Scientist: The target is a cyclic nucleotide-binding domain-containing protein from Streptomyces, possibly just one domain of it.

Its sequence is: MRNISSRYFDYGESTAREKYGDVRFLADLPDSDWARLAKYSEARRYSPGSALMEAGAGDQSLYLLTKGLVGVVLPGQKSPFKEIDAPSVLGEVSFIDGGPRSLSLVALSECEALRLSMEAFEVLAAHEPELGRRVLIAIARVLAMRLRSATELINQSGSA

The starting design, an 83-residue minibinder, is: MSREEREEQARRQTALLLRQAKTVTRLVRAKARRGRELTEEDRALLREFARLIWELEPDNPEFYRRIEDVAVRIVKEFRRTAQ

Computed backbone of the complex, before any changes:
Amino acid sequence: MRNISSRYFDYGESTAREKYGDVRFLADLPDSDWARLAKYSEARRYSPGSALMEAGAGDQSLYLLTKGLVGVVLPGQKSPFKEIDAPSVLGEVSFIDGGPRSLSLVALSECEALRLSMEAFEVLAAHEPELGRRVLIAIARVLAMRLRSATELINQSGSA
Amino acid sequence: MSREEREEQARRQTALLLRQAKTVTRLVRAKARRGRELTEEDRALLREFARLIWELEPDNPEFYRRIEDVAVRIVKEFRRTAQ
Repeated sequence: MRNISSRYFDYGESTAREKYGDVRFLADLPDSDWARLAKYSEARRYSPGSALMEAGAGDQSLYLLTKGLVGVVLPGQKSPFKEIDAPSVLGEVSFIDGGPRSLSLVALSECEALRLSMEAFEVLAAHEPELGRRVLIAIARVLAMRLRSATELINQSGSA
Repeated sequence: MSREEREEQARRQTALLLRQAKTVTRLVRAKARRGRELTEEDRALLREFARLIWELEPDNPEFYRRIEDVAVRIVKEFRRTAQ
């Protein structure tokens, strides 16, 4: 069973239908925005078993998963507890708050992603302010949807 | 509105949204790490963050409805567990 706290957890359903989840977020940006965003990003490829992100690491970049399947791994564990299909936005929490990664992401298939650092985003926003605004709004939407799963963890911990 | 005015507004709105996103993310991460419940002040910040996203992108009503739903669910779930 994937994550069963699905009543409030849109992102946590790794097999979620694309209508209103991560896929819709990506589809709302027009192709021209994606092309311009890619110019500020680094293309990355991952073989099965390699890490996109490691818990505790200082890498704060946002990853836009464009192809493949990644597994979410808790610190100290080897097996994923959740899977995320492309297209998806990864690492938005550390990108926004500047904190260390709290989870590891491991490629379960061949994966392709665009890596966007905060520094690169700041350059984008300075040179193309309207694009920067649209990109940050899109990231903020993902963040807002995913805050539900952090809230669910707090509620579970506090309900005893 | 001139191009220069649109760009200046976009810079201001980006800065405001980023500040609020940082505040909310740090708050939720800290609460989650400690297993603490959201206070009413915390929920107000989440509602303000959702409101700001809607104000900046009102021509996407489906996204606004999802954000509003998340905020409502957070408040409802917290009240249920806090009783």

How does it sit?

Colleague: Every structure and outcome here comes from computation, with no affinity measured. The binder's first helix lies along a largely helical face of the target. In its middle, Thr14, Leu17, Leu18 and Ala21 cover a hydrophobic patch that includes the target's Ile96, Met118, Phe121, Leu136, Ile137 and Ala140. On either side, binder Arg6 and Arg29 form salt bridges with target Glu130 and Asp97. The binder's second helix adds Phe49 and Ile53 near target Ala140.

Scientist: What happens with L17F, E62K and F63W together?

Colleague: A large predicted loss, with no reliable placement of the binder. In the starting design, Leu17 nestles against target Leu136, Ile137 and Ala140, Phe63 touches target Arg141, and Glu62 has no lasting partner. Larger rings may crowd the interface, but the changes cannot be judged separately.

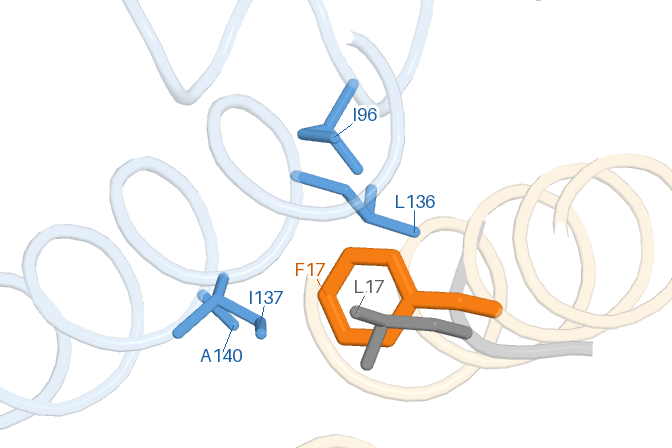
L17F is shown by target Ile96, Leu136, Ile137 and Ala140, with the old side chain gray, the new one orange and the target's residues blue. Dashes in these pictures mark polar contacts in a single prediction; the description keeps to bonds found in a majority of the models.

Scientist: And R11F alone, in the first helix?

Colleague: The predicted loss is large, and the binder's position becomes uncertain. Arg11 hydrogen-bonds to the backbone of target Ala126 and rests against Pro129. Phenylalanine has no side-chain donor to offer that backbone, which plausibly explains the result.

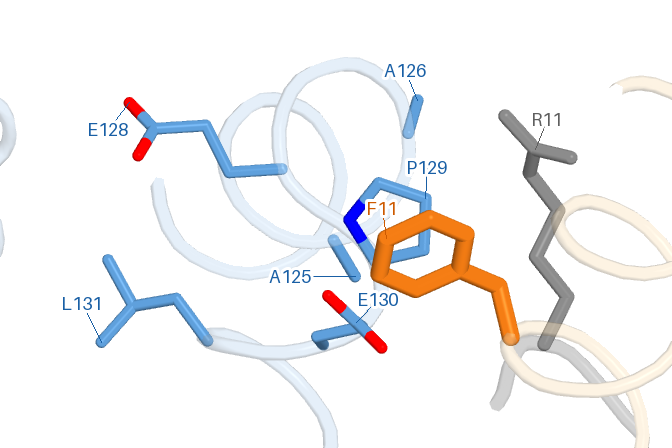
R11F, with the variant overlaid on the earlier pose, appears near target Ala125, Ala126, Pro129 and Glu130.

Scientist: How about K22R, I67V and V70D?

Colleague: They bring a predicted gain and become part of the best design so far. The binder shifts, and Arg22 keeps lysine's contact with target Ile96 while adding a hydrogen bond to its backbone. In the third helix, Ile67 only grazes target Arg141, and Val70 grazes Ala144 and Met145; their replacements make no persistent contact. The new hydrogen bond is an attractive explanation, though this variant doesn't isolate it.

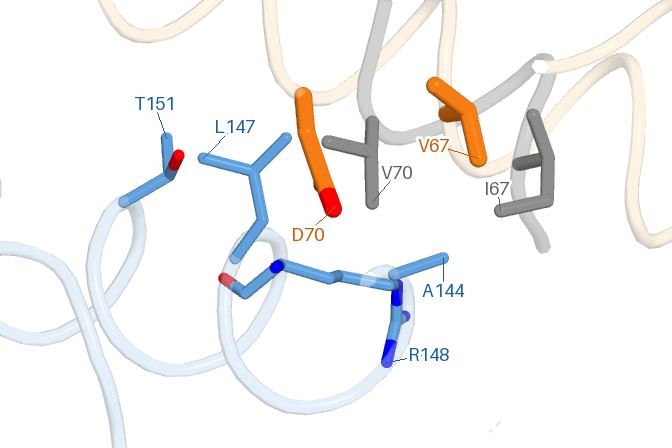
V70D and I67V are drawn with target Ala144, Leu147, Arg148 and Thr151, the old binder superimposed on the new pose.

Scientist: What does A32G do, late in the first helix?

Colleague: It gives a predicted loss. Ala32 touches target Ile4 and Tyr8, whereas glycine loses that contact and the binder moves. Glycine also tends to destabilize helices, so more than the missing methyl contact may be involved.

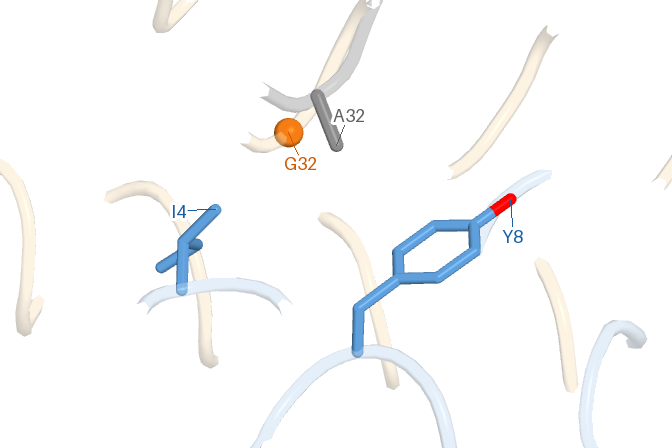
A32G is shown beside target Ile4 and Tyr8.

Scientist: Suppose we combine T14Y, L17W and L56V.

Colleague: That variant suffers a large predicted loss and finds no dependable pose. Thr14 normally fits against target Phe121 and Leu136, with Leu17 alongside, so two big aromatics may overfill this patch. But the variant also alters loop residue Leu56, which touches target Ile137 and hydrogen-bonds through its backbone to Arg133.

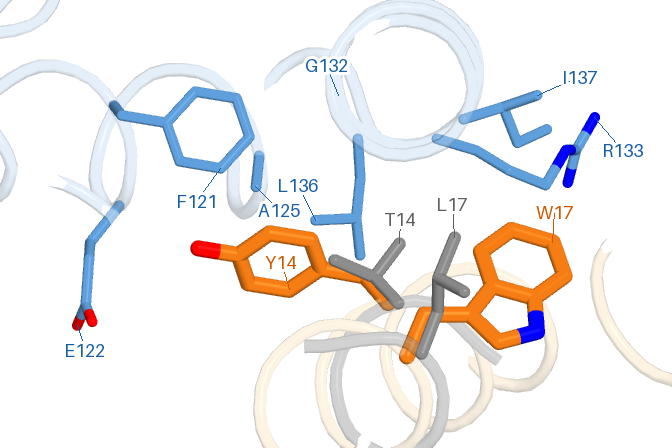
T14Y and L17W appear among target residues including Phe121, Arg133, Leu136 and Ile137.

Scientist: What about R6A, F49Q and D70E?

Colleague: The result is a large predicted loss, with no trustworthy binding mode. Alanine cannot make Arg6's salt bridge to target Glu130, and glutamine puts a polar group where Phe49 meets target Ala140 and Leu143. Either could be costly. Asp70 has no regular target contact to lose.

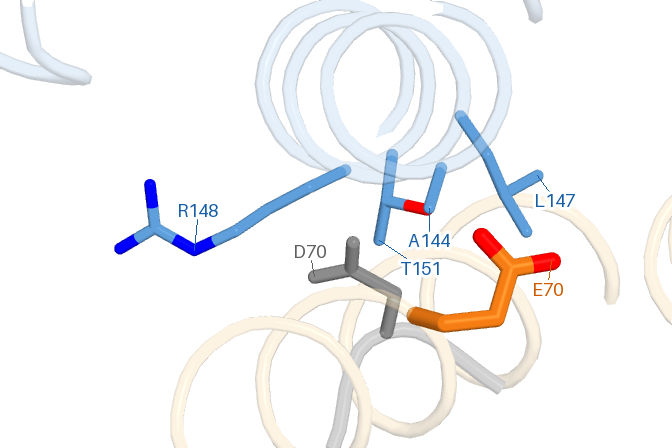
D70E, with the variant laid over the earlier pose, is shown near target Ala144, Leu147, Arg148 and Thr151.

Scientist: And R22V by itself?

Colleague: That causes a large predicted loss. Valine still touches target Ile96, but the backbone hydrogen bond disappears. The binder shifts, and new contacts from its Val67 to target Ala144 and its Phe78 to Ile154 don't compensate. Since the starting lysine also lacks that bond, length, positive charge or valine's poorer fit in a helix may matter too.

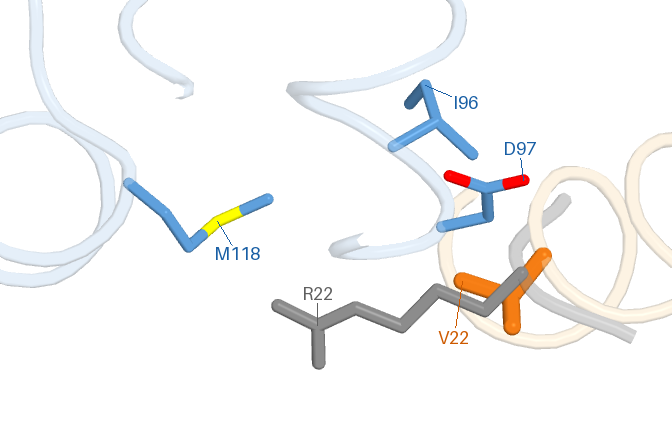
R22V is drawn with target Ile96, Asp97 and Met118.

Scientist: How do A21Q, L56M and E77R fare?

Colleague: Together they produce a large predicted loss. Gln21 reaches target Ala140 as well as Ile96, but brings a polar amide into hydrophobic surroundings, which may be unfavorable. As the binder moves, Phe49 leaves target Ala140 and Leu143. Met56 loses leucine's contact with Ile137, and its backbone bonds to target Arg141 instead of Arg133. Position 77 stays unengaged. No single change can be blamed.

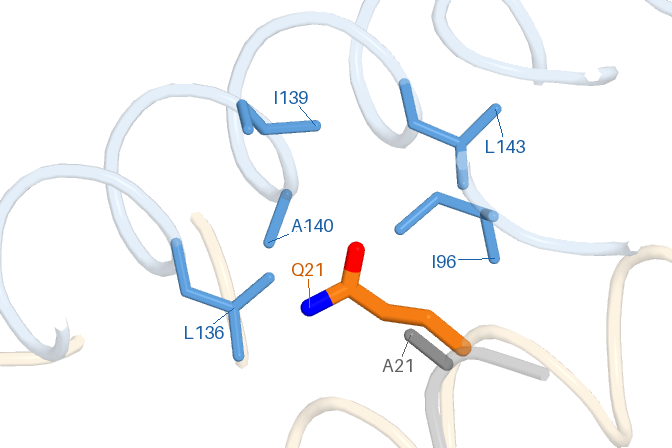
A21Q is shown with target Ile96, Leu136, Ile139, Ala140 and Leu143.

Scientist: What does L17I do?

Colleague: The prediction is essentially unchanged, so Leu17 stays. Isoleucine keeps target Leu136 but lets go of Ile137 and Ala140. The binder resettles, dropping contacts from its Phe49, Leu56 and Glu57 while its Trp54 picks up target Arg141 and Met145. Those trades may roughly cancel.

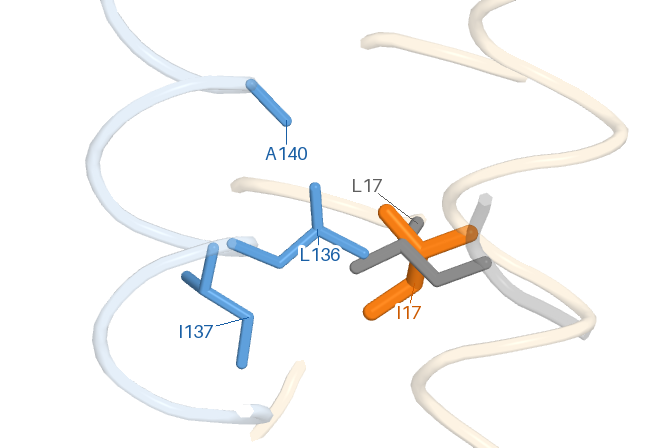
L17I sits beside target Leu136, Ile137 and Ala140.

Scientist: And R6Y, near the start of the first helix?

Colleague: It comes out as a predicted loss. Tyrosine still leans on target Glu130, but an uncharged ring cannot form the salt bridge. Binder Ala10 also loses touch with Glu130, while Phe49 gains target Leu147. The charge pairing seems to be worth more than simple contact here.

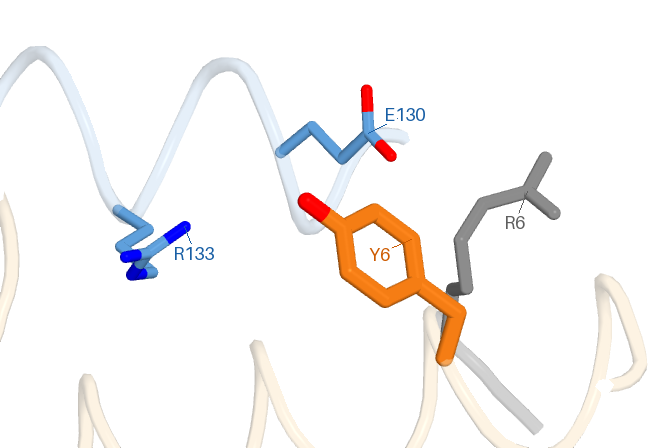
R6Y is shown with target Glu130 and Arg133.

Scientist: What comes of A21L?

Colleague: A predicted gain, and Leu21 is carried into the best design so far. Alanine touches only target Ile96, while leucine also reaches Ala140 and Leu143, apparently filling hydrophobic space. Glutamine reaches Ala140 too, so being nonpolar probably matters along with size. The binder also shifts: Leu17 and Phe49 leave target Ala140, and Phe49 leaves Leu143. Meanwhile its Ala50 and Ile53 meet target Ala144, and Trp54's backbone hydrogen-bonds to Arg141.

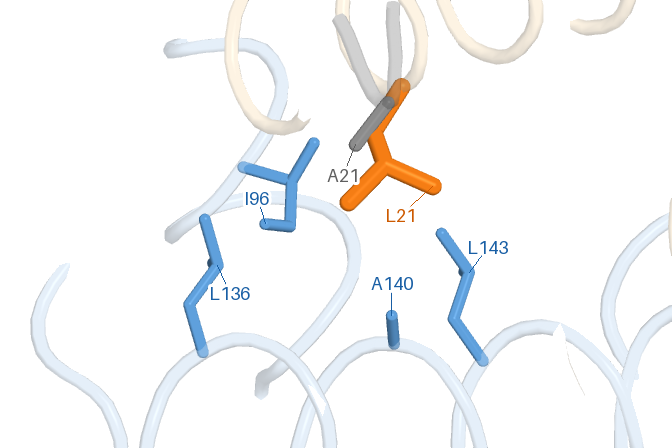
A21L is drawn among target Ile96, Leu136, Ala140 and Leu143.

Scientist: How does W54L turn out, in the second helix?

Colleague: As a large predicted loss. In the current pose, Trp54 spreads across target Arg24, Arg141 and Met145, the sort of long side chains that suit a broad indole ring. Leucine holds none of them, and the backbone bond to Arg141 goes too. The binder slides, loosening Ala50 and Ile53, and even a new salt bridge from its Glu57 to target Arg141 doesn't make up for it.

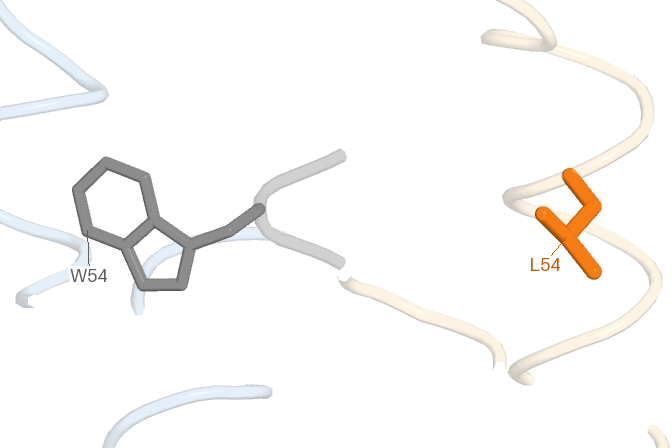
W54L is shown with the old binder overlaid on the new pose and no target residue near enough to draw.

Scientist: What if A32G comes with R36K and V67I?

Colleague: There is a predicted loss. None of these positions holds a steady target contact before or after, and binder Leu18 even gains target Ile96, so the contacts don't explain it. A helix weakened by glycine would fit both variants carrying A32G, but that is an inference.

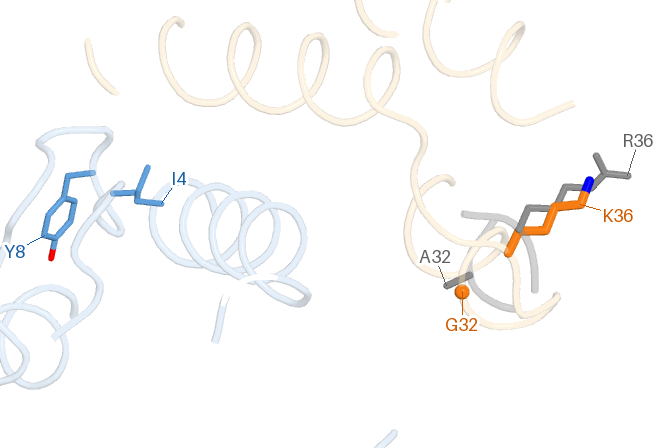
A32G and R36K appear with target Ile4 and Tyr8.

Scientist: And R3E, W54L and V67I?

Colleague: This combination shows a large predicted loss. Leu54 again lacks the tryptophan's contacts, Glu3 touches nothing consistently, and Ile67 picks up target Ala144. The binder shifts and makes some new contacts, but its Arg6 loses the salt bridge to target Glu130. W54L is the likeliest cause, since it is so damaging alone.

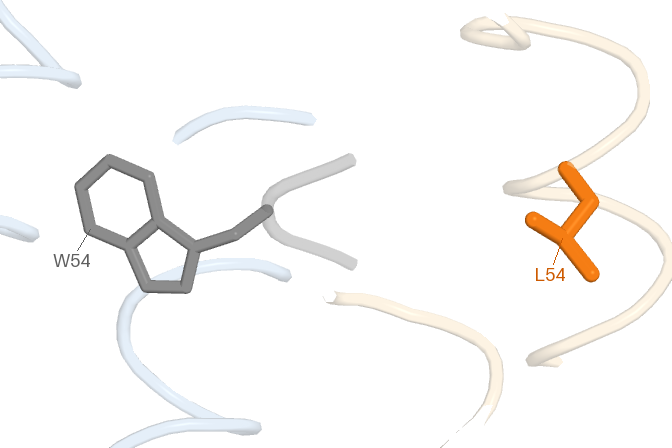
W54L is drawn with the old binder superimposed on the new pose, without any target residue close enough to include.

Scientist: What is the outcome for A32V, G35E and L56Q?

Colleague: A large predicted loss, leaving the binder's placement unresolved. Leu56 lies against target Ile137, where polar glutamine may be a poor match, and its backbone bonds to Arg141. Ala32 and Gly35 have no stable target partner, though branching in the helix or removing a loop glycine could strain the binder's own fold.

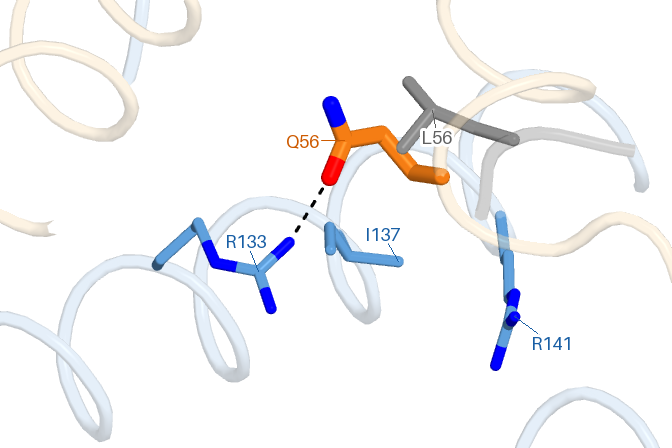
L56Q is shown near target Arg133, Ile137 and Arg141.

Scientist: How about E7I, R34S and R43Y?

Colleague: They lead to a large predicted loss, and no convincing pose emerges. Glu7 rests on target Pro129, Arg43 hydrogen-bonds to target Asn155, and Arg34 has no settled contact. Disturbing both edges of the interface may be too much, but the individual effects are unknown.

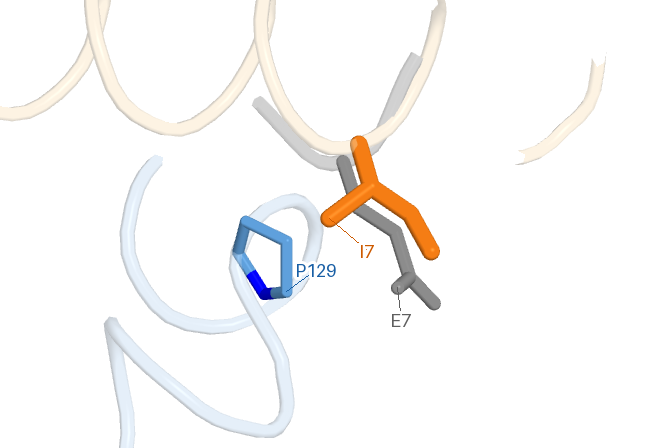
E7I is drawn beside target Pro129.

Scientist: And R33Y alone, at the end of the first helix?

Colleague: That is a predicted loss. Neither arginine nor tyrosine keeps a contact with the target there, so the interface contacts leave it unexplained.

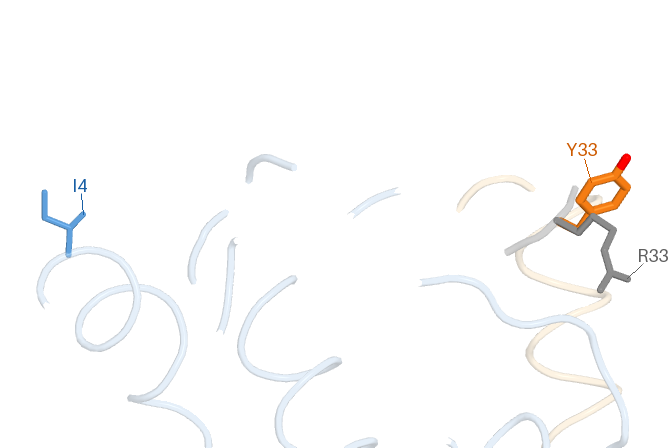
R33Y is shown with target Ile4.

Scientist: What about E7V, A10F and R11F?

Colleague: The variant takes a large predicted loss, with no credible placement. Glu7, Ala10 and Arg11 all meet target Pro129, and little Ala10 also fits against Glu130 and Arg133, where a ring might not have room. However, R11F gives up the hydrogen bond to target Ala126 and is very costly alone, so it could account for the whole result.

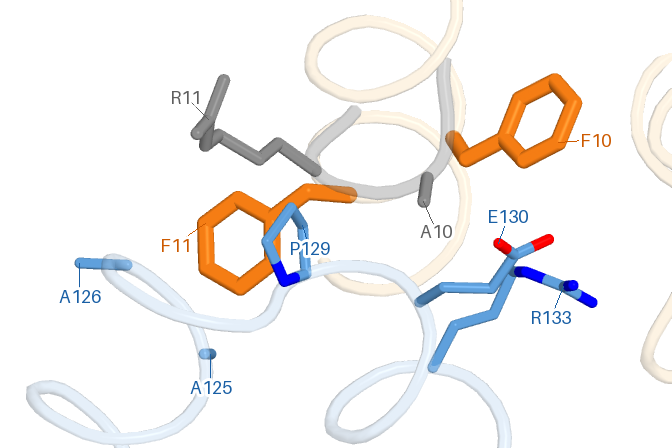
R11F and A10F appear with target Ala125, Ala126, Pro129, Glu130 and Arg133.

Scientist: Which design is best overall?

Colleague: The one carrying A21L, K22R, I67V and V70D. It shows a large predicted gain over the start, and its interface is modelled with confidence.

Its sequence is: MSREEREEQARRQTALLLRQLRTVTRLVRAKARRGRELTEEDRALLREFARLIWELEPDNPEFYRRVEDDAVRIVKEFRRTAQ

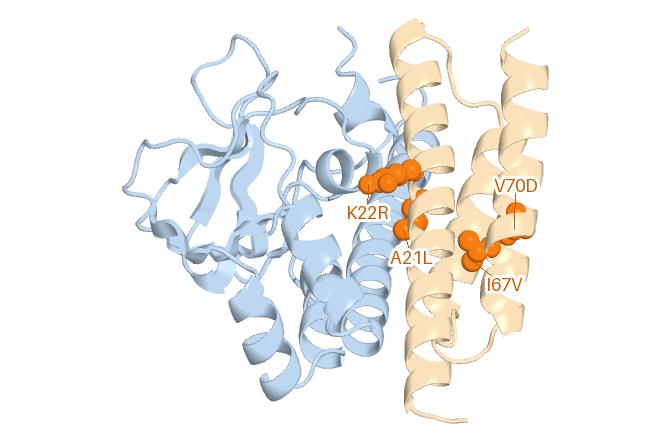
The whole final complex shows the target in pale blue, the binder in pale orange and the side chains that differ from the start as orange spheres.

Scientist: So what does this target want from a binder?

Colleague: The predictions favor a helix with an aliphatic middle and arginines on either side. Binder Leu21 fills the space by target Ile96, Ala140 and Leu143, supported by Leu18 and by leucine or isoleucine at 17. Binder Arg6 supplies a positive charge for target Glu130, while Arg11 and Arg22 reach the backbones of target Ala126 and Ile96. Binder Arg26 and Arg29 engage target Asp97, though no variant tests them. From the second helix, the predictions favor Trp54's broad ring against target Arg24, Arg141 and Met145, with Ile53 and Leu56 completing the hydrophobic contact.

They argue against aromatics in place of binder Arg6, Arg11 or Arg33, valine at 22, glycine at 32 and leucine at 54. Bulky rings at 10, 14 or 17 and polar side chains at 21, 49 or 56 also look unfavorable, but that evidence is weaker because those changes appear only in combinations.